# Designing a minibinder against CheW

The target was CheW from Planctomycetia, a coupling protein of bacterial chemotaxis. The site lay mostly on its strands, where hydrophobic side chains, exposed backbone and charged residues sit close together. All structures and outcomes here are a model's predictions, plausible but never checked by experiment.

Target sequence: MTSNNSTAVIDETQTTQYVTFYVGKLLIGLPIDQVQEINRHFDVTQVPHADASIRGVINLRGEVVSVLDLPKILGFGPAEVTRTSRNVIIHHLGERIGLIVDDIADILPIPKNEIRIAPANVKGVEGRFFRGVYTTNTQIAVILDVSETLATDSNASQT

Starting binder, 63 residues: MSPFERFLKRNEKKNLAVVQELMQKGSISLSEYFDDEDDDDENYEYYALRFIKELIKFVKALQ

Here is the predicted structure of the unmutated complex.
Amino acid sequence: MTSNNSTAVIDETQTTQYVTFYVGKLLIGLPIDQVQEINRHFDVTQVPHADASIRGVINLRGEVVSVLDLPKILGFGPAEVTRTSRNVIIHHLGERIGLIVDDIADILPIPKNEIRIAPANVKGVEGRFFRGVYTTNTQIAVILDVSETLATDSNASQT
Amino acid sequence: MSPFERFLKRNEKKNLAVVQELMQKGSISLSEYFDDEDDDDENYEYYALRFIKELIKFVKALQ
């Protein structure tokens, strides 16, 4: 008896588009549906006594949005904003959050069945920050675990 | 004309190149699409991402 159905056939090859971006040499991705916008709004209002991972807040069309220092969280040190830097605004659990990144890269189609469990370390970054990894002939992309990024305490804050 | 329609008309050549790139390669270089100096409209990247999302949705509907 061959068991090759239920509906799993389409799901195994289904691709999802990912927005990818760099923090240092690390290529990071998030599903495009999680990314609300990408902008260059780095003029944050600092929040006294906020966690060290929070760079500040912005007013984005009437909504207060926390902006995270993703390079700092991942252990690359505080974000250094340049002409290629971007603020990636995402939806996460009903909230909007900005992620400072060093450079935008590509929109990539990633098949669900090609995302593997993240190793313990990727390019010097703890694997706990990633939901998985996608490897091609030319690059490795890690899928960011936003919940772990928000839960980060002192490991990225070597300020 | 809506701001998005104005974006589409102003960036027609660039957006066509993005369509061709997606159809040929399955991916889009955001670094190239966003590489212009963004001094003409602070909302360029907002509408550019919206265009990409609608394009991807359209391409998926054809499959």
């Amino acid at each position: 008896m061959t068991s090759n159905n239920s509906t799993a056939v389409i799901d195994e090859t289904q691709t999802t588009q990912y927005v990818t971006f760099y923090v240092g040499k690390l290529l990071i991705g998030l599903p495009i549906d999680q990314v609300q916008e990408i902008n260059r709004h780095f003029d944050v209002t600092q929040v006294p006594h906020a966690d060290a991972s929070i760079r500040g807040v912005i007013n984005l069309r009437g909504e207060v949005v926390s902006v995270l220092d993703l390079p700092k969280i991942l252990g690359f040190g505080p974000a250094e904003v340049t002409r290629t830097s971007r603020n990636v605004i995402i939806h996460h659990l009903g909230e909007r959050i900005g992620l400072i990144v060093d450079d935008i890269a590509d929109i990539l189609p990633i098949p669900k069945n090609e995302i593997r469990i993240a190793p313990a370390n990727v390019k010097g970054v703890e694997g706990r920050f990633f939901r998985g990894v996608y490897t091609t002939n030319t690059q490795i992309a890690v899928i960011l675990d936003v919940s772990e990024t928000l839960a980060t305490d002192s490991n990225a804050s070597q300020t | 004309m809506s701001p998005f329609e104005r974006f589409l008309k102003r960036n027609e050549k660039k957006n066509l190149a993005v369509v061709q790139e997606l159809m040929q390669k399955g991916s889009i270089s955001l670094s190239e699409y966003f590489d212009d100096e963004d001094d003409d409209d602070e909302n360029y990247e907002y509408y550019a991402l919206r265009f990409i999302k609608e394009l991807i949705k359209f391409v998926k509907a054809l499959q």

In the starting model, binder Ile28, Leu30 and Ser31 made backbone hydrogen bonds with target Ile107 and Ala105. Phe34, in the binder's second helix, and Leu49, in its third, both rested on target Ile38. Every swap below refers to the binder, and the starting design was the first running best.

1. The predicted effect of F34L, L49D and I56T on binding was strongly unfavorable. The model could no longer place the binder reliably. Leu49 had lain against target Glu37 and Ile38, so aspartate probably put a negative charge beside both an acid and a hydrophobic surface.

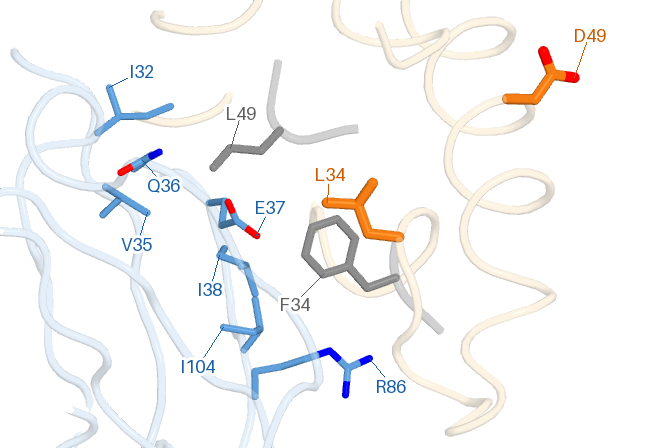
F34L and L49D on the earlier pose near target Glu37 and Ile38, with old side chains gray, new ones orange and target residues blue. These views use one predicted model apiece and draw its polar contacts as dashes; a bond that most other predictions lack is treated as absent in the text.

2. S27M, L30D, S31W and E37D were expected to finish far behind the running best, and gave no dependable pose. Leu30, in the second helix, had covered target Ile104, Asp106 and Ile107. Burying aspartate there would cost favorable contacts with water, though the other swaps may have contributed.

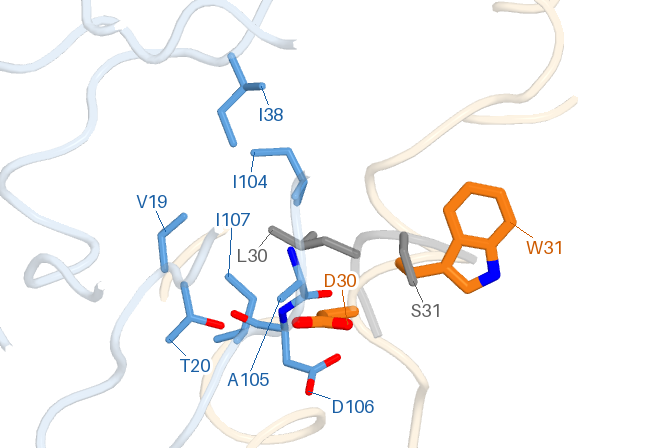
L30D and S31W on the earlier pose near target Ile104, Ala105, Asp106 and Ile107.

3. Carrying S27D, I28Q and L49T, the binder was predicted to interact far more weakly, and its position became uncertain. Ile28, in a loop, had leaned on target Ile107, and Leu49 on target Ile38. Polar replacements plausibly weakened both hydrophobic contacts.

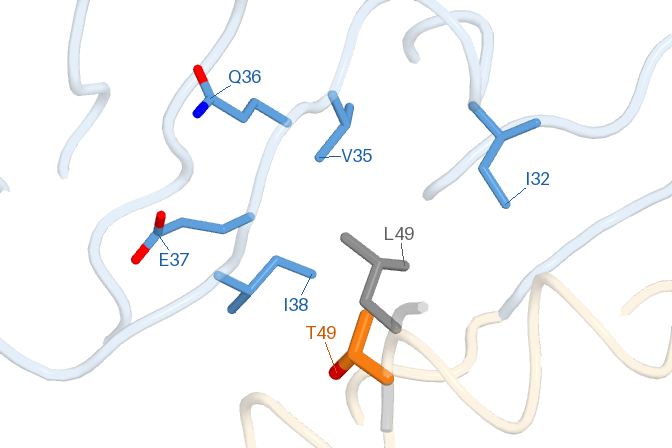
L49T on the earlier pose near target Glu37 and Ile38.

4. With F34M and L49F, predicted binding went up, making this the running best. Met34 kept target Ile38 and added Ile104. Phe49 retained leucine's contacts and spread onto target Val19, Ile32, Val35 and Gln36. A broad ring and a flexible methionine seemed to fill this largely hydrophobic surface better, though their contributions could not be separated.

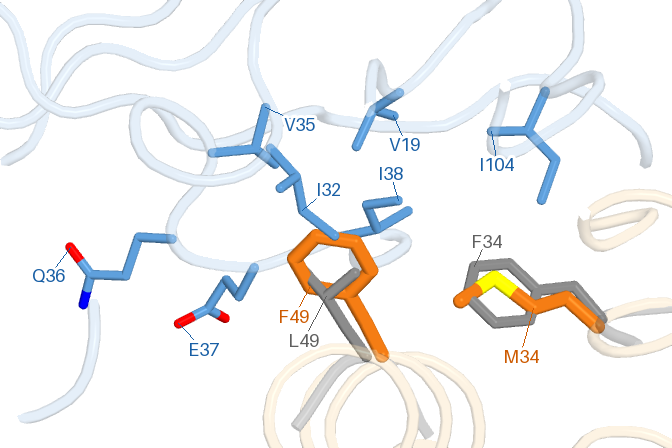
L49F and F34M with target Val19, Ile32, Val35, Ile38 and Ile104.

5. The computed effect of S29Y, S31L, D35Y and K53E was very unfavorable, and no convincing complex emerged. Lys53, in the third helix, had touched target Ile32 and hydrogen-bonded to the backbone of target Val35. Glutamate cannot donate such a bond. Asp35 also gave up its salt bridge to target Arg83.

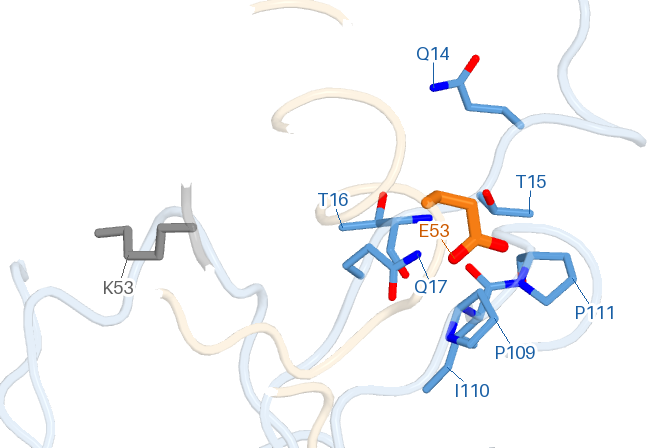
K53E on the earlier pose near target Thr16, Gln17 and Pro109.

6. L30E, D35S and E45V were predicted to trail the running best by a wide margin, with no settled pose. Position 30 again received an acid where leucine had met hydrophobic residues. Valine, meanwhile, could not replace the salt bridges from Glu45, in the third helix, to target Arg40 and Arg86.

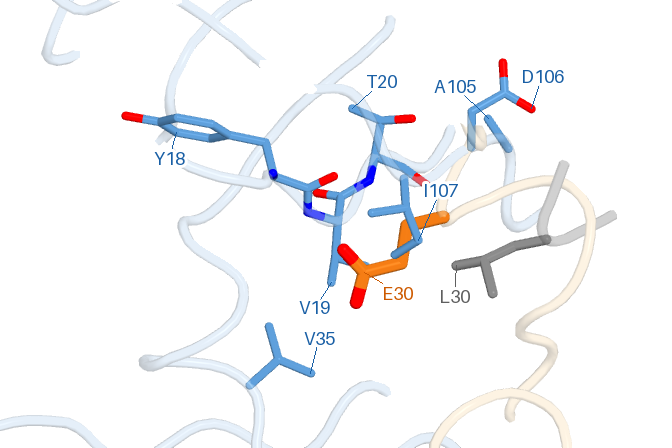
L30E on the earlier pose near target Ala105, Asp106 and Ile107.

7. Bearing S27N and S31M, the binder formed a much weaker modelled interaction. Residue 27 shifted from target Leu108 to Pro109. Residue 31 kept its backbone bond to target Ala105 but packed against that residue instead of Ile104, and Lys53 gained a bond to the backbone of target Gln36. These modest changes did not explain so large a drop.

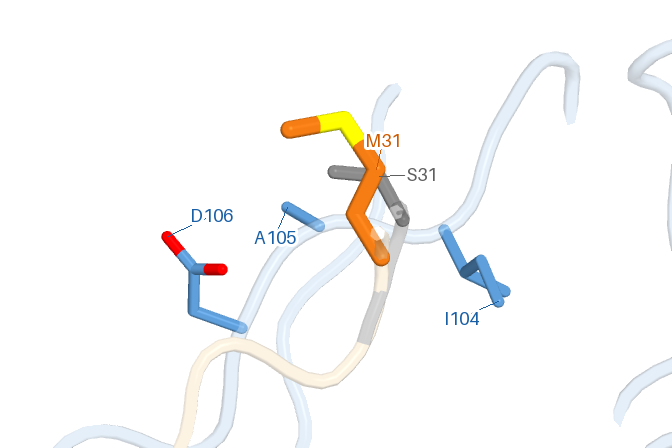
S31M with target Ile104, Ala105 and Asp106.

8. For G26S and I28K, predicted binding fell sharply, and the docking became unreliable. Lysine brought a charge to where Ile28 had packed against target Ile107. Replacing Gly26, which only grazed the target, may also have restricted the loop's shape.

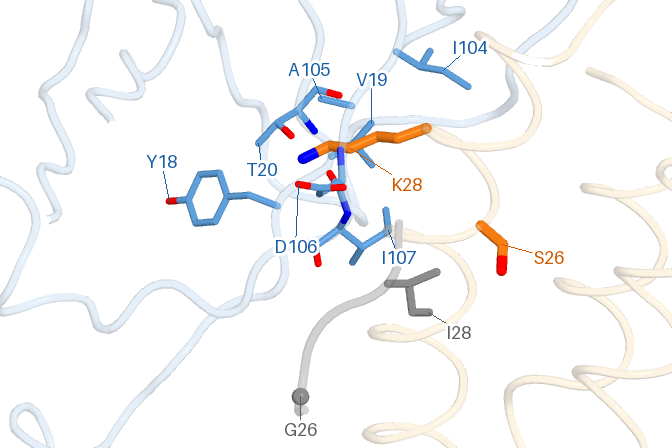
I28K and G26S on the earlier pose near target Asp106 and Ile107.

9. The modelled effect of L22V, E45D and Y46D was strongly unfavorable. Asp45 kept both salt bridges. Tyr46, in the third helix, had rested on target Glu37 and Arg61, whereas Asp46 lost the arginine and sat close to the glutamate, making repulsion a likely cause. Leu30 also lost contact with target Asp106, and Met34 with target Ile104.

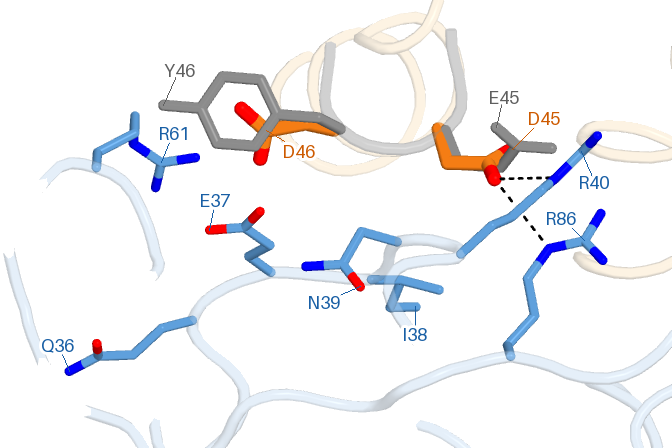
E45D and Y46D with target Glu37, Arg40, Arg61 and Arg86.

10. L30E, E45D, Y46V and F49Y were expected to land well behind the running best, and produced no trustworthy pose. Besides the acid at position 30, the variant lost the ring at 46 and added a hydroxyl to the largely hydrophobic contact at 49. Any of these could have hurt.

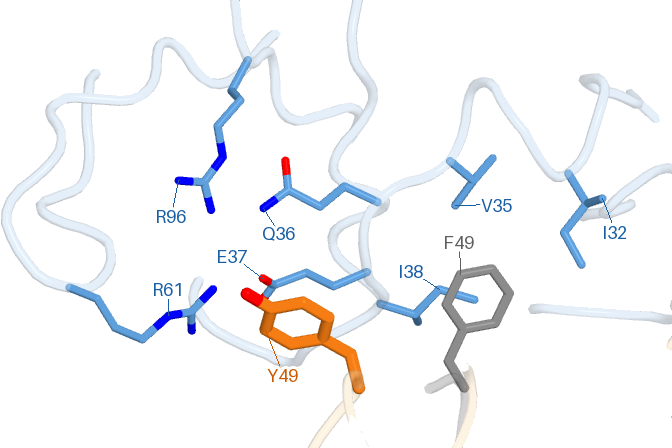
F49Y on the earlier pose near target Ile32, Val35 and Ile38.

11. Carrying S29K, D35N and E45D, the binder made a stronger predicted interaction and became the running best. The shorter Asp45 kept its bridges to target Arg40 and Arg86 and now also packed against Arg86, perhaps a snugger fit. Lys29 only brushed the target, as serine had. The gain came even though residue 35 lost target Arg83 and Met34 lost target Ile104, so neither contact seemed essential.

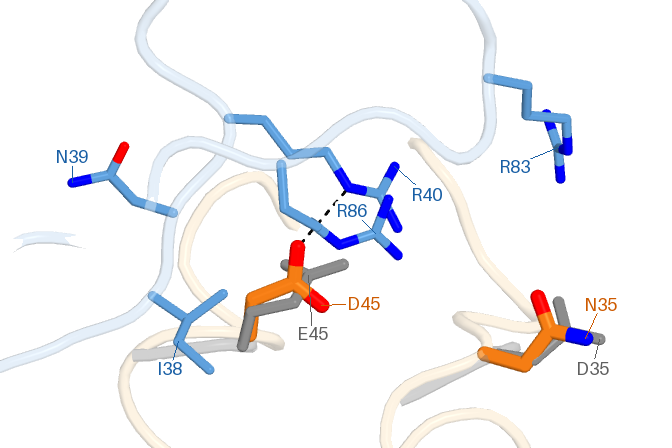
E45D and D35N with target Arg40, Arg83 and Arg86.

12. With K29Y, S31F and Y46F, computed binding dropped steeply, and the model found no reliable placement. Ser31 had sat against target Ala105, backbone bonded to backbone, where a ring may have been too bulky. The loss of Tyr46's hydroxyl could not be judged separately.

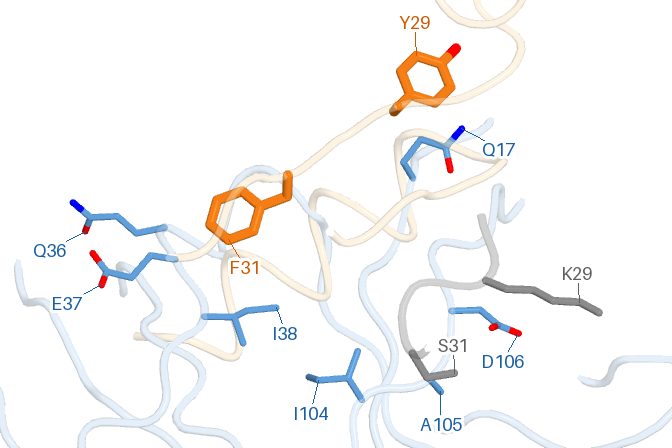
S31F and K29Y on the earlier pose near target Ile104, Ala105 and Asp106.

13. The predicted effect of S31Y, D36N, Y46S and F49H was heavily unfavorable, leaving the pose unresolved. Position 31 again grew, while serine removed the ring that had lain on target Glu37 and Arg61. Histidine, smaller and more polar than phenylalanine, probably suited the patch around target Val35 less well.

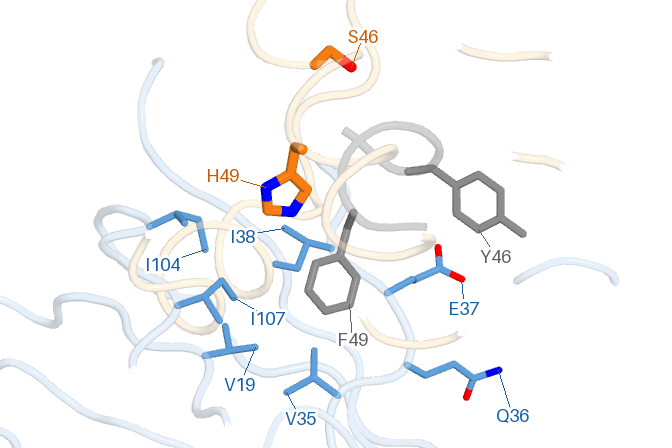
F49H and Y46S on the earlier pose near target Val35, Glu37 and Ile38.

14. N15L, A17K, L22Y and A48L were predicted to come out ahead, and became the running best. In the first helix, Leu22 had scarcely reached target Gln17, but Tyr22 hydrogen-bonded to it. The other three new residues made no steady target contact, so any help from them was presumably indirect. Met34 regained target Ile104 and Tyr46 gained a backbone bond to target Ile38, while Ile28 stopped packing on target Ile107.

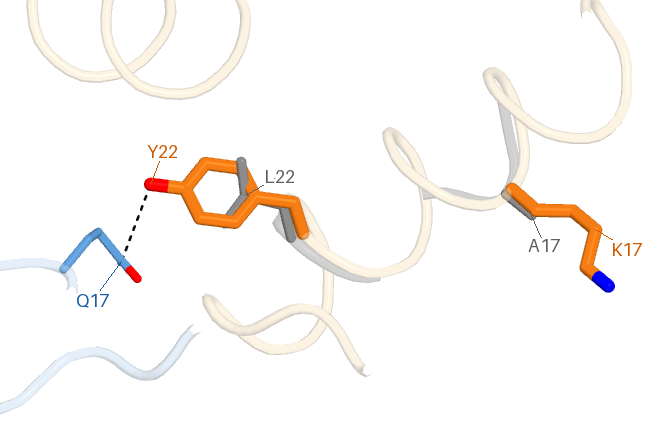
L22Y and A17K with target Gln17.

15. Bearing Y22F, S27A, I28F and E37L, the binder formed a weaker predicted interaction. Phe22 still touched target Gln17 but lacked the hydroxyl for a hydrogen bond, a plausible cost. Ala27 moved from target Leu108 to Pro109, Phe28 restored packing on target Ile107, and binder Leu37 stayed clear of the interface.

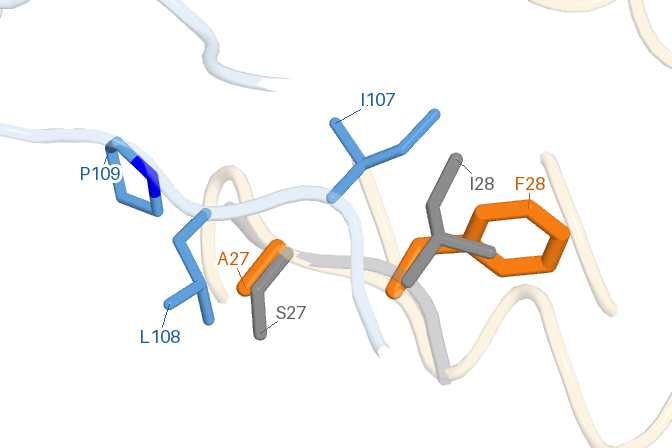
S27A and I28F with target Ile107, Leu108 and Pro109.

16. For Y22Q, I28V, Y46K and F49W, expected binding went down sharply. Gln22 lost the bond to target Gln17, and Lys46 placed a positive charge near target Arg61. Trp49 reached target Ile107 and bonded to the backbone of target Val35, but both it and Lys53 lost target Gln36. Val28 packed on target Ile107. The new contacts apparently could not offset the repulsion and lost bonds.

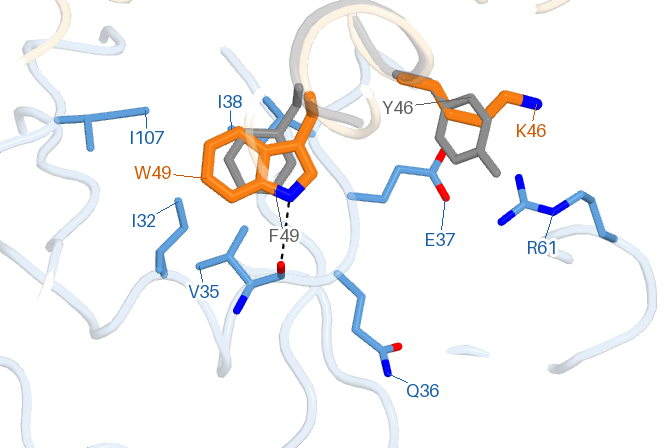
F49W and Y46K with target Val35, Glu37, Arg61 and Ile107.

The best design overall came from round 14 and kept the swaps from rounds 4 and 11. It was predicted to bind far better than the start, with a confidently modelled interface.

Final binder: MSPFERFLKRNEKKLLKVVQEYMQKGSIKLSEYMNDEDDDDENYDYYLFRFIKELIKFVKALQ

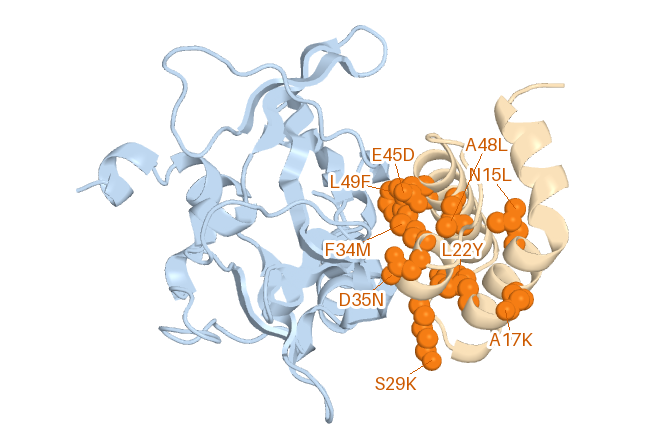
The final complex, with the target pale blue, the binder pale orange and side chains that differ from the start as orange spheres.

Because swaps always came in groups, the preferences at single positions remain inferences. The predictions favor a hydrophobic center: binder Phe49 over target Val19, Ile32, Val35 and Ile38, Met34 against target Ile38 and Ile104, and Leu30 against target Ile104 and Ile107. Beside it, binder Ile28, Leu30 and a small Ser31 pair with the backbone of target Ile107 and Ala105.

Around that center, they favor a short acid at binder position 45 for target Arg40 and Arg86, an uncharged tyrosine at 46 against target Glu37 and Arg61, lysine at 53 for the backbone of target Val35 and Gln36, and tyrosine at 22 for target Gln17. They argue against acids at 30, bulk at 31, either charge at 46, and polar side chains at 28 or 49.